# A nanobody against Thermocrispum ketohydroxyglutarate aldolase

Target, ketohydroxyglutarate aldolase from Thermocrispum: MVVAAQQQVLISVDTDVPEQISDIAARLAAAGLDVSAVHDTISVITGTADEDVIGALEQIPGVVEIERQRSVGIAPPESDVQ

Starting nanobody, numbered sequentially along the chain: QVQLVESGGGSVQPGGSLRLSCVVSGYTISDAVIGWFRQVPGKGLEWVSGIVPSVGDAYYADSVKGRFTISQDNAKNTVYLQMNSLKPEDTAMYYCAARRIYGGILTGIEYWGKGTQVTVSS

Modelled complex:
Amino acid sequence: MVVAAQQQVLISVDTDVPEQISDIAARLAAAGLDVSAVHDTISVITGTADEDVIGALEQIPGVVEIERQRSVGIAPPESDVQ
Amino acid sequence: QVQLVESGGGSVQPGGSLRLSCVVSGYTISDAVIGWFRQVPGKGLEWVSGIVPSVGDAYYADSVKGRFTISQDNAKNTVYLQMNSLKPEDTAMYYCAARRIYGGILTGIEYWGKGTQVTVSS
């Protein structure tokens, strides 16, 4: 049941610490982030969260920046072939 | 195989307290992230609280901060939600859910309990 008004986010994490990205992802999940993916090689976590949760996510140790992303449901531009 | 069973719900007057339990079988909570969610009929699911049992870090939605406390007992493979100063708006079906951490990969929410009803009314 995840059809609520959620915000897609991209979270940049600090990779200079020995704490693994998986530990940061677990804390984000515990704090209300519905984690979609953990991209270890680029130090990014993606997921969805209610807008009022995002402020608290920014305070989790290891989080550098949270970018809000629009959900892109735009169909391919096939109408141009006419 | 893997099960989450909630208990501890019931009816209580405003200002009362209840303690919910989420008993996990089939894998250990120290390999998981555990969350409490609630749902009022006709509304979406609301995240309430979460915990990382391996380190004990706990998190709360603003609507319950200062009133609810999440905790764990690893020996019983159980997570608790102590709910104090209950309000009518806390009336909902409460679910626990678990996400697994395996090899540095946090999976989606894999398992849900069947829920326990909390009703706060005079």
């Amino acid at each position: 049941m995840v059809v609520a008004a959620q915000q897609q986010v991209l979270i940049s994490v600090d990779t200079d610490v020995p704490e693994q990205i998986s530990d940061i992802a677990a804390r984000l999940a515990a704090a209300g982030l519905d984690v979609s993916a953990v991209h270890d090689t680029i130090s990014v976590i993606t997921g969805t969260a209610d807008e009022d949760v995002i402020g608290a996510l920014e305070q989790i140790p290891g989080v550098v920046e949270i970018e809000r992303q629009r959900s892109v449901g735009i169909a391919p531009p096939e109408s141009d072939v006419q | 195989q893997v099960q989450l069973v909630e208990s501890g719900g019931g009816s209580v007057q405003p200002g009362g307290s209840l303690r919910l339990s989420c008993v996990v079988s089939g894998y250990t909570i120290s390999d998981a992230v555990i969350g409490w969610f609630r749902q009022v009929p006709g509304k979406g699911l609301e995240w309430v609280s979460g915990i990382v049992p391996s380190v004990g870090d706990a998190y709360y939605a603003d609507s319950v901060k200062g009133r609810f406390t999440i905790s764990q007992d690893n020996a019983k493979n159980t997570v608790y939600l102590q709910m104090n100063s209950l309000k009518p708006e806390d009336t909902a079906m409460y679910y626990c859910a678990a996400r697994r951490i395996y090899g540095g990969i946090l999976t989606g929410i894999e398992y849900w309990g069947k829920g326990t009803q909390v009703t706060v009314s005079s």

All structures and binding outcomes here were computed, and none was tested by experiment.

## CDR1 and CDR2 at the target helix

The first candidate, Y59E, was predicted to bind far worse than the starting design, which served as the initial template. In CDR2, Tyr59 had packed against the target's Arg27, Ala30, Ala31 and Ile60, whereas the glutamate variant had no reliable pose. A charged side chain probably made a poor substitute for a ring on this largely nonpolar patch, even with Arg27 nearby.

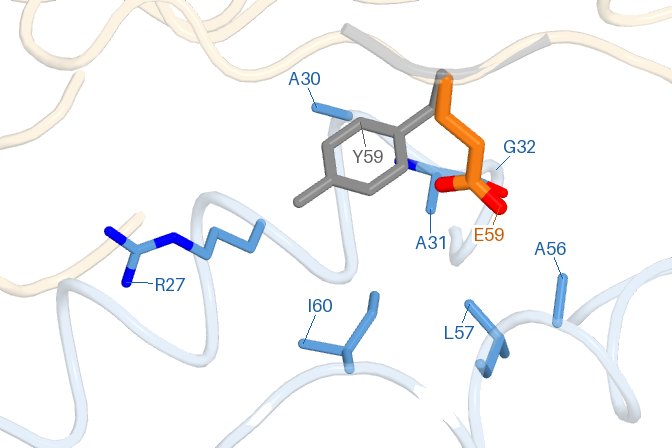
Y59E laid onto the template's pose, with the old side chain gray, the new one orange and target residues, including Arg27, Ala30, Ala31 and Ile60, blue. These views use one predicted model apiece and draw its polar contacts as dashes; the text follows the consensus of the predictions, so the two can differ.

With V33W in CDR1, predicted binding was much weaker. Val33 had rested on Ala26, Ala29 and Ala30 of the target helix, and with tryptophan the nanobody could not be placed confidently. Alanines let a partner come close to the helix backbone, which likely left too little room for an indole.

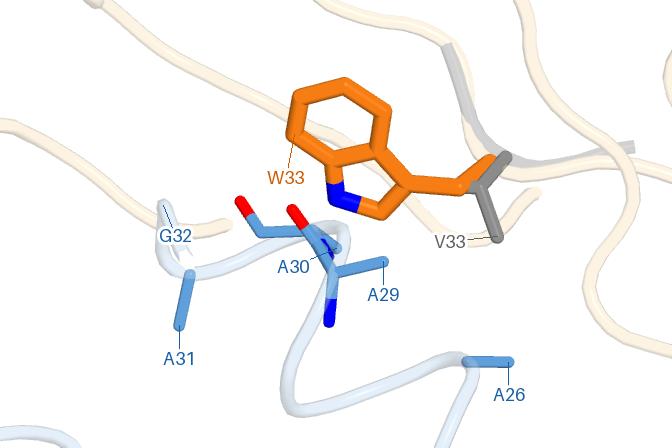
V33W overlaid on the template's pose, beside target Ala26, Ala29 and Ala30.

The CDR2 replacement G50I was also expected to hurt badly. Gly50 had only grazed target Ala30, and the isoleucine variant gave no trustworthy pose. The lack of a side chain may have been what let this strand approach the helix.

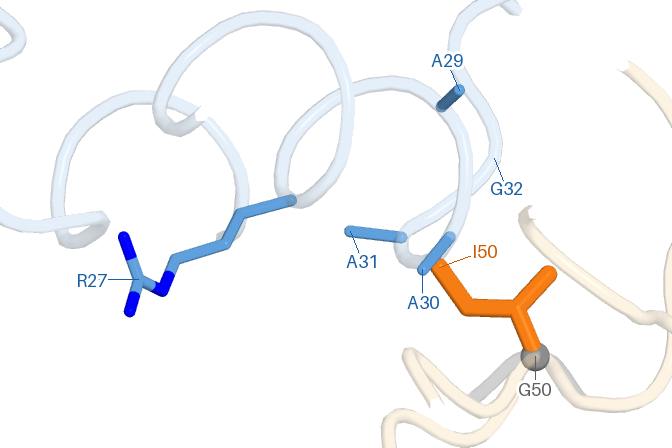
G50I superimposed on the template's pose, near target Ala29, Ala30 and Ala31.

A candidate combining D31N in CDR1 with P53G in CDR2 was predicted to bind better and became the template. Neither position touched the target steadily before or after, but the pose shifted. Removing a charge or freeing the backbone from proline might have let the loops settle differently, though the two effects could not be separated.

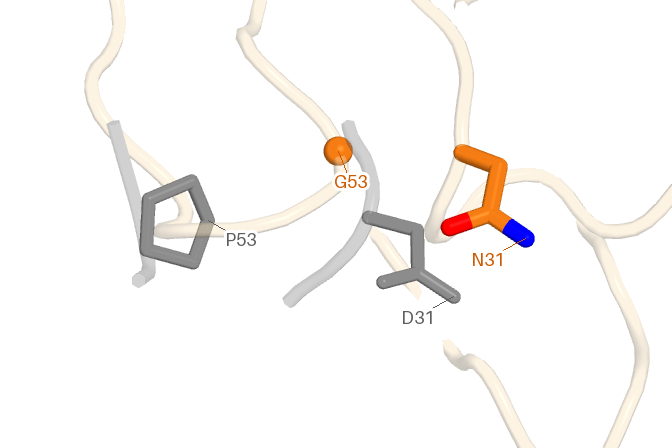
D31N and P53G, with no target residue close enough to draw.

## CDR3 and the helix-facing side chains

I109E, in CDR3, gave stronger predicted binding and was carried forward. Neither isoleucine nor glutamate made a lasting contact with the target, so the contacts did not explain the gain.

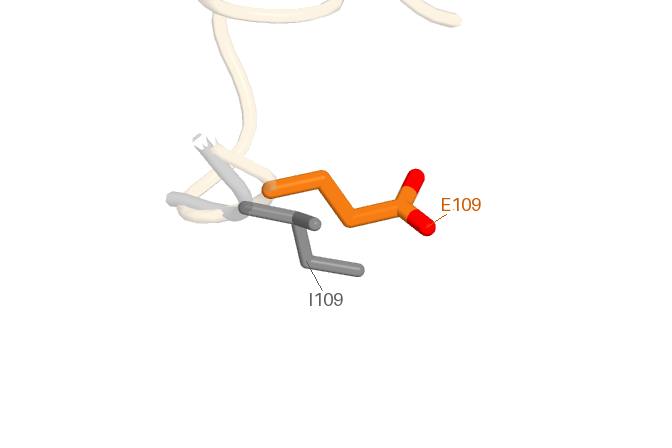
I109E, with no target residue within drawing range.

The V33R candidate was predicted to bind far worse than this template. Valine's packing on target Ala26, Ala29 and Ala30 gave way to an uncertain pose. Arginine probably shared tryptophan's problem of size, while also bringing a charge onto a surface of methyl groups.

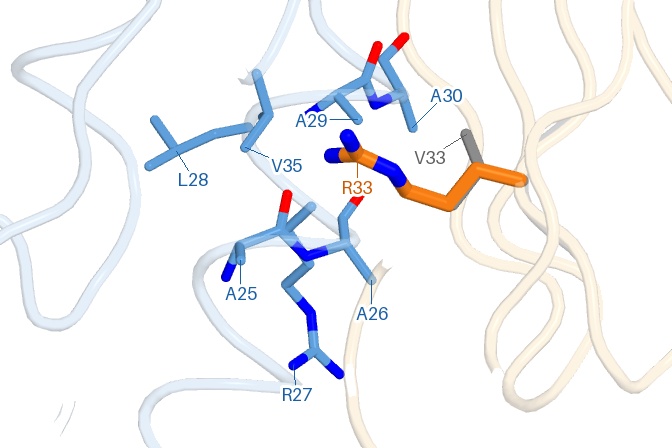
V33R laid onto the template's pose, among target residues including Ala26, Ala29 and Ala30.

Predicted binding fell sharply with Y59S. Tyrosine had spanned the target's Arg27, Ala30, Ala31 and Ile60, and serine left no dependable pose. Serine kept a hydroxyl and added no charge, which suggested that the missing ring was what mattered.

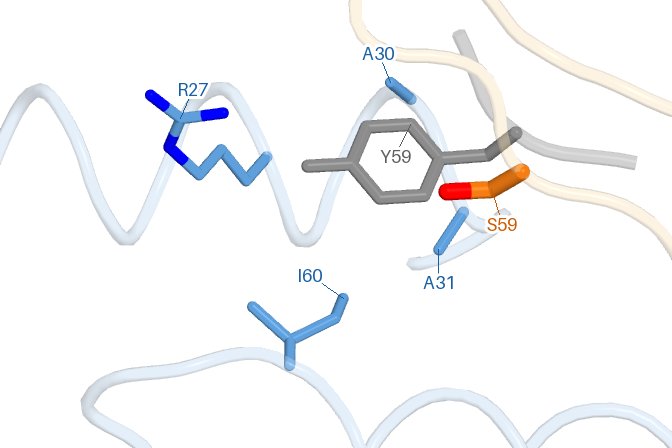
Y59S with target Arg27, Ala30, Ala31 and Ile60.

V33A was expected to hurt severely. Alanine only brushed target Ala26, Ala29 and Ala30, where valine had packed against them. Together with the larger replacements, this pointed to a narrow size preference, with valine filling the gap without overcrowding it.

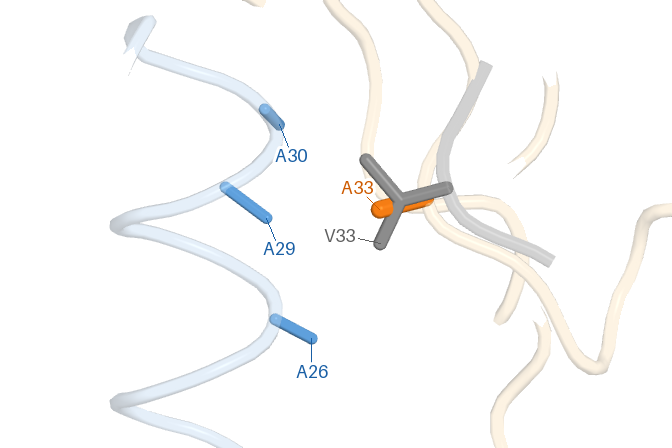
V33A facing target Ala26, Ala29 and Ala30.

Pairing I51M with Y59H in CDR2 made predicted binding weaker. Methionine, like Ile51, made only glancing contact with target Ala30. His59 still packed on the target's Ala30 and Ala31 but lost Arg27 and Ile60. A smaller ring plausibly did part of tyrosine's job, although a contribution from Met51 could not be excluded.

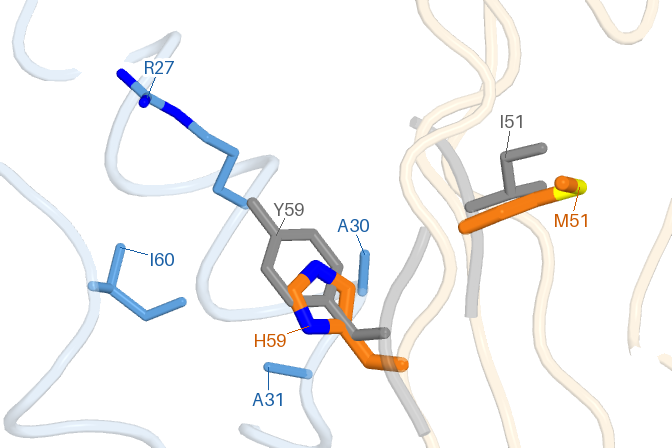
Y59H and I51M with target Arg27, Ala30, Ala31 and Ile60.

The CDR3 candidate R100I was predicted to bind better, and it became the template. Position 100 had no steady target contact with either side chain. Elsewhere in the loop, Leu106 regained packing on target Ala26, a contact present in the starting design. The benefit may therefore have been indirect, through the shape of CDR3.

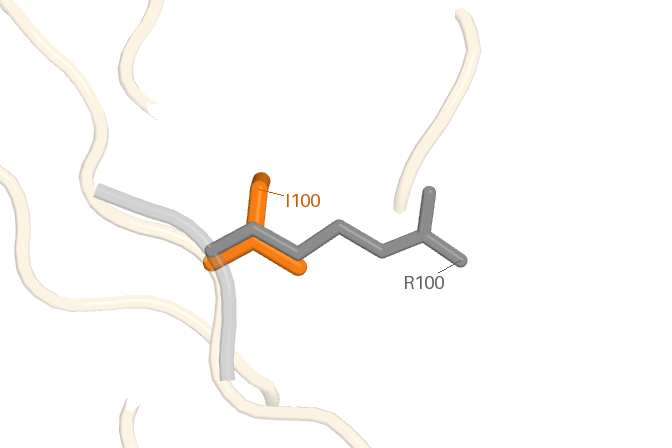
R100I, with no target residue near enough to show.

For I51W, predicted binding was far weaker. Both side chains barely reached target Ala30, so the contacts offered no explanation. This position usually points into the nanobody's core, where tryptophan might have disturbed the support for CDR2.

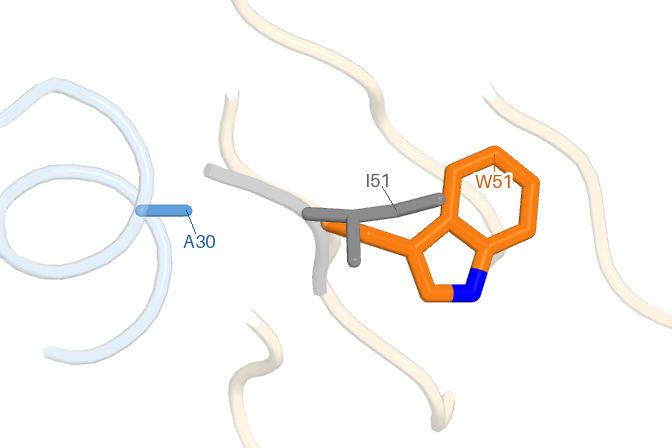
I51W near target Ala30.

## CDR3 and the target's helix and strand

R99L and L106F together were expected to hurt greatly. Arg99 had hydrogen-bonded to the backbone of target Val35, which leucine's side chain could not do, and Leu99 merely skimmed target Ala29. Leu106 had packed on the target's Ala25, Ala26 and Val35, with a backbone hydrogen bond to Ser22. Phe106 touched Val35 and Val38 instead, giving up the helix. Either loss could have loosened CDR3, and neither replacement was tried alone.

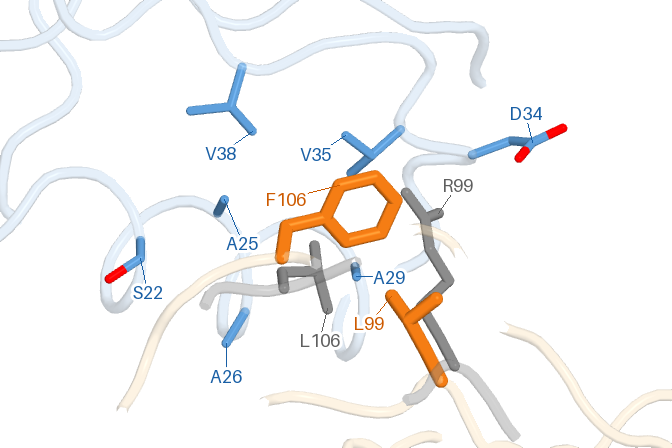
L106F and R99L with target Ser22, Ala25, Ala26, Ala29, Asp34, Val35 and Val38.

A candidate with Y59V in CDR2 and E110D in CDR3 was predicted to bind much worse. In this template, Tyr59 packed on target Ala30, Ala31 and Ile60, while Glu110 lay near the like-charged target Asp34. The variant had no credible pose. Loss of the ring would fit the earlier results at position 59, but the aspartate, shorter and still negative, may have contributed.

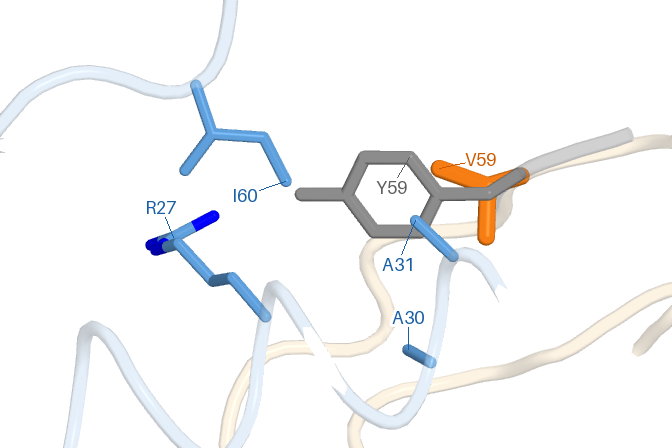
Y59V with target Arg27, Ala30, Ala31 and Ile60.

I101F weakened predicted binding. Phenylalanine packed on target Ala26, which Ile101 had only grazed, but the nanobody's Leu106 lost its own contact with that alanine. The two side chains seemed to compete for the same spot, so the new contact came at a cost.

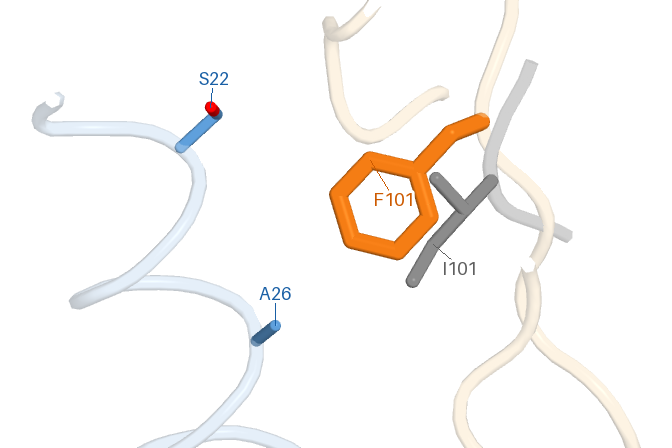
I101F beside target Ser22 and Ala26.

The reversal E109I left predicted binding about the same, and the template kept Glu109. Position 109 again made no steady contact, although the nanobody's Arg99 recovered its original salt bridge with target Asp34. Glutamate's earlier advantage was thus not evident with Ile100 present, and the salt bridge brought no clear net gain.

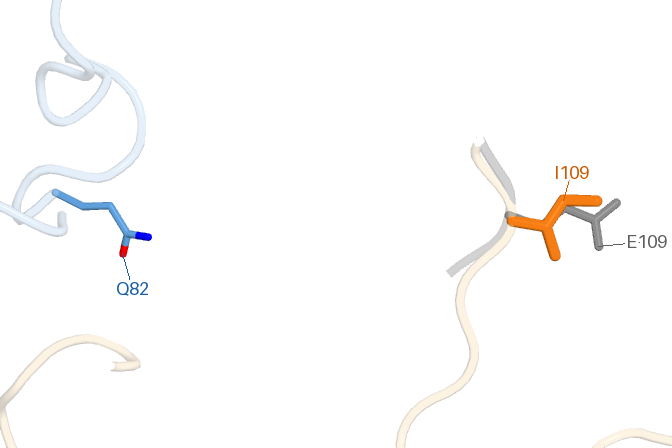
E109I with target Gln82.

With G104W, the nanobody was predicted to bind about as well as the template, which was retained. Tryptophan preserved glycine's backbone hydrogen bond to target Ser22 and added packing on Pro18, Glu19 and Ser22. This edge of the site evidently had room for bulk, but the added contact may have been too exposed to help.

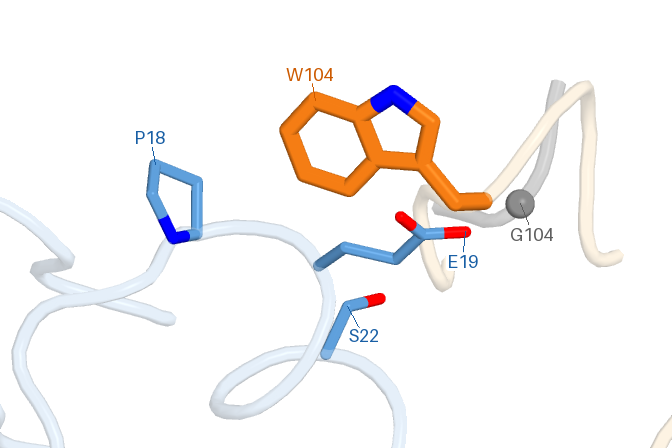
G104W against target Pro18, Glu19 and Ser22.

## The complete interface

The best design carried D31N, P53G, R100I and I109E. It was predicted to bind far better than the starting nanobody, with a confidently modelled interface, although none of these replacements touched the target steadily.

Its sequence: QVQLVESGGGSVQPGGSLRLSCVVSGYTISNAVIGWFRQVPGKGLEWVSGIVGSVGDAYYADSVKGRFTISQDNAKNTVYLQMNSLKPEDTAMYYCAARIIYGGILTGEEYWGKGTQVTVSS

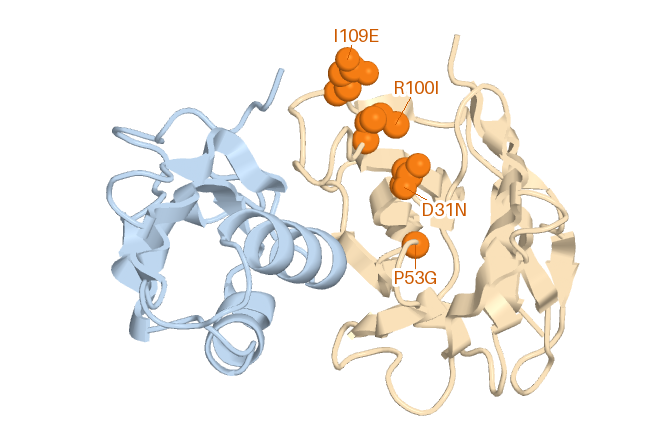
The whole final complex, with the target pale blue, the nanobody pale orange and side chains that differ from the start as orange spheres.

The predictions favored a close, mostly nonpolar fit over the target's alanine-rich helix. On the nanobody, that meant a compact branched side chain at Val33, against target Ala26, Ala29 and Ala30, and a large aromatic ring at Tyr59, across Ala30, Ala31 and Ile60. Position 50 was best left as glycine, whose backbone hydrogen-bonded to that of target Ala30 in the final model.

In CDR3, the favored arrangement had Leu106 bridging the target's helix and Val35, Arg99 donating a hydrogen bond to the Val35 backbone, and the backbones of Gly104 and Leu106 bonding to target Ser22. Three other nanobody residues took part but were never varied: framework Trp47 packed on target Ala30, Ala31, Gly32 and Val53, Val52 packed on Ala26 and Arg27, and Asp57 formed a salt bridge with Arg27.

The predictions argued against charge or a change of size at nanobody position 33, losing the ring at 59, adding bulk at 50, 51 or 101, and replacing Arg99 and Leu106 together. They favored preserving the central contacts and exploring the loop positions around them, where all the predicted gains arose.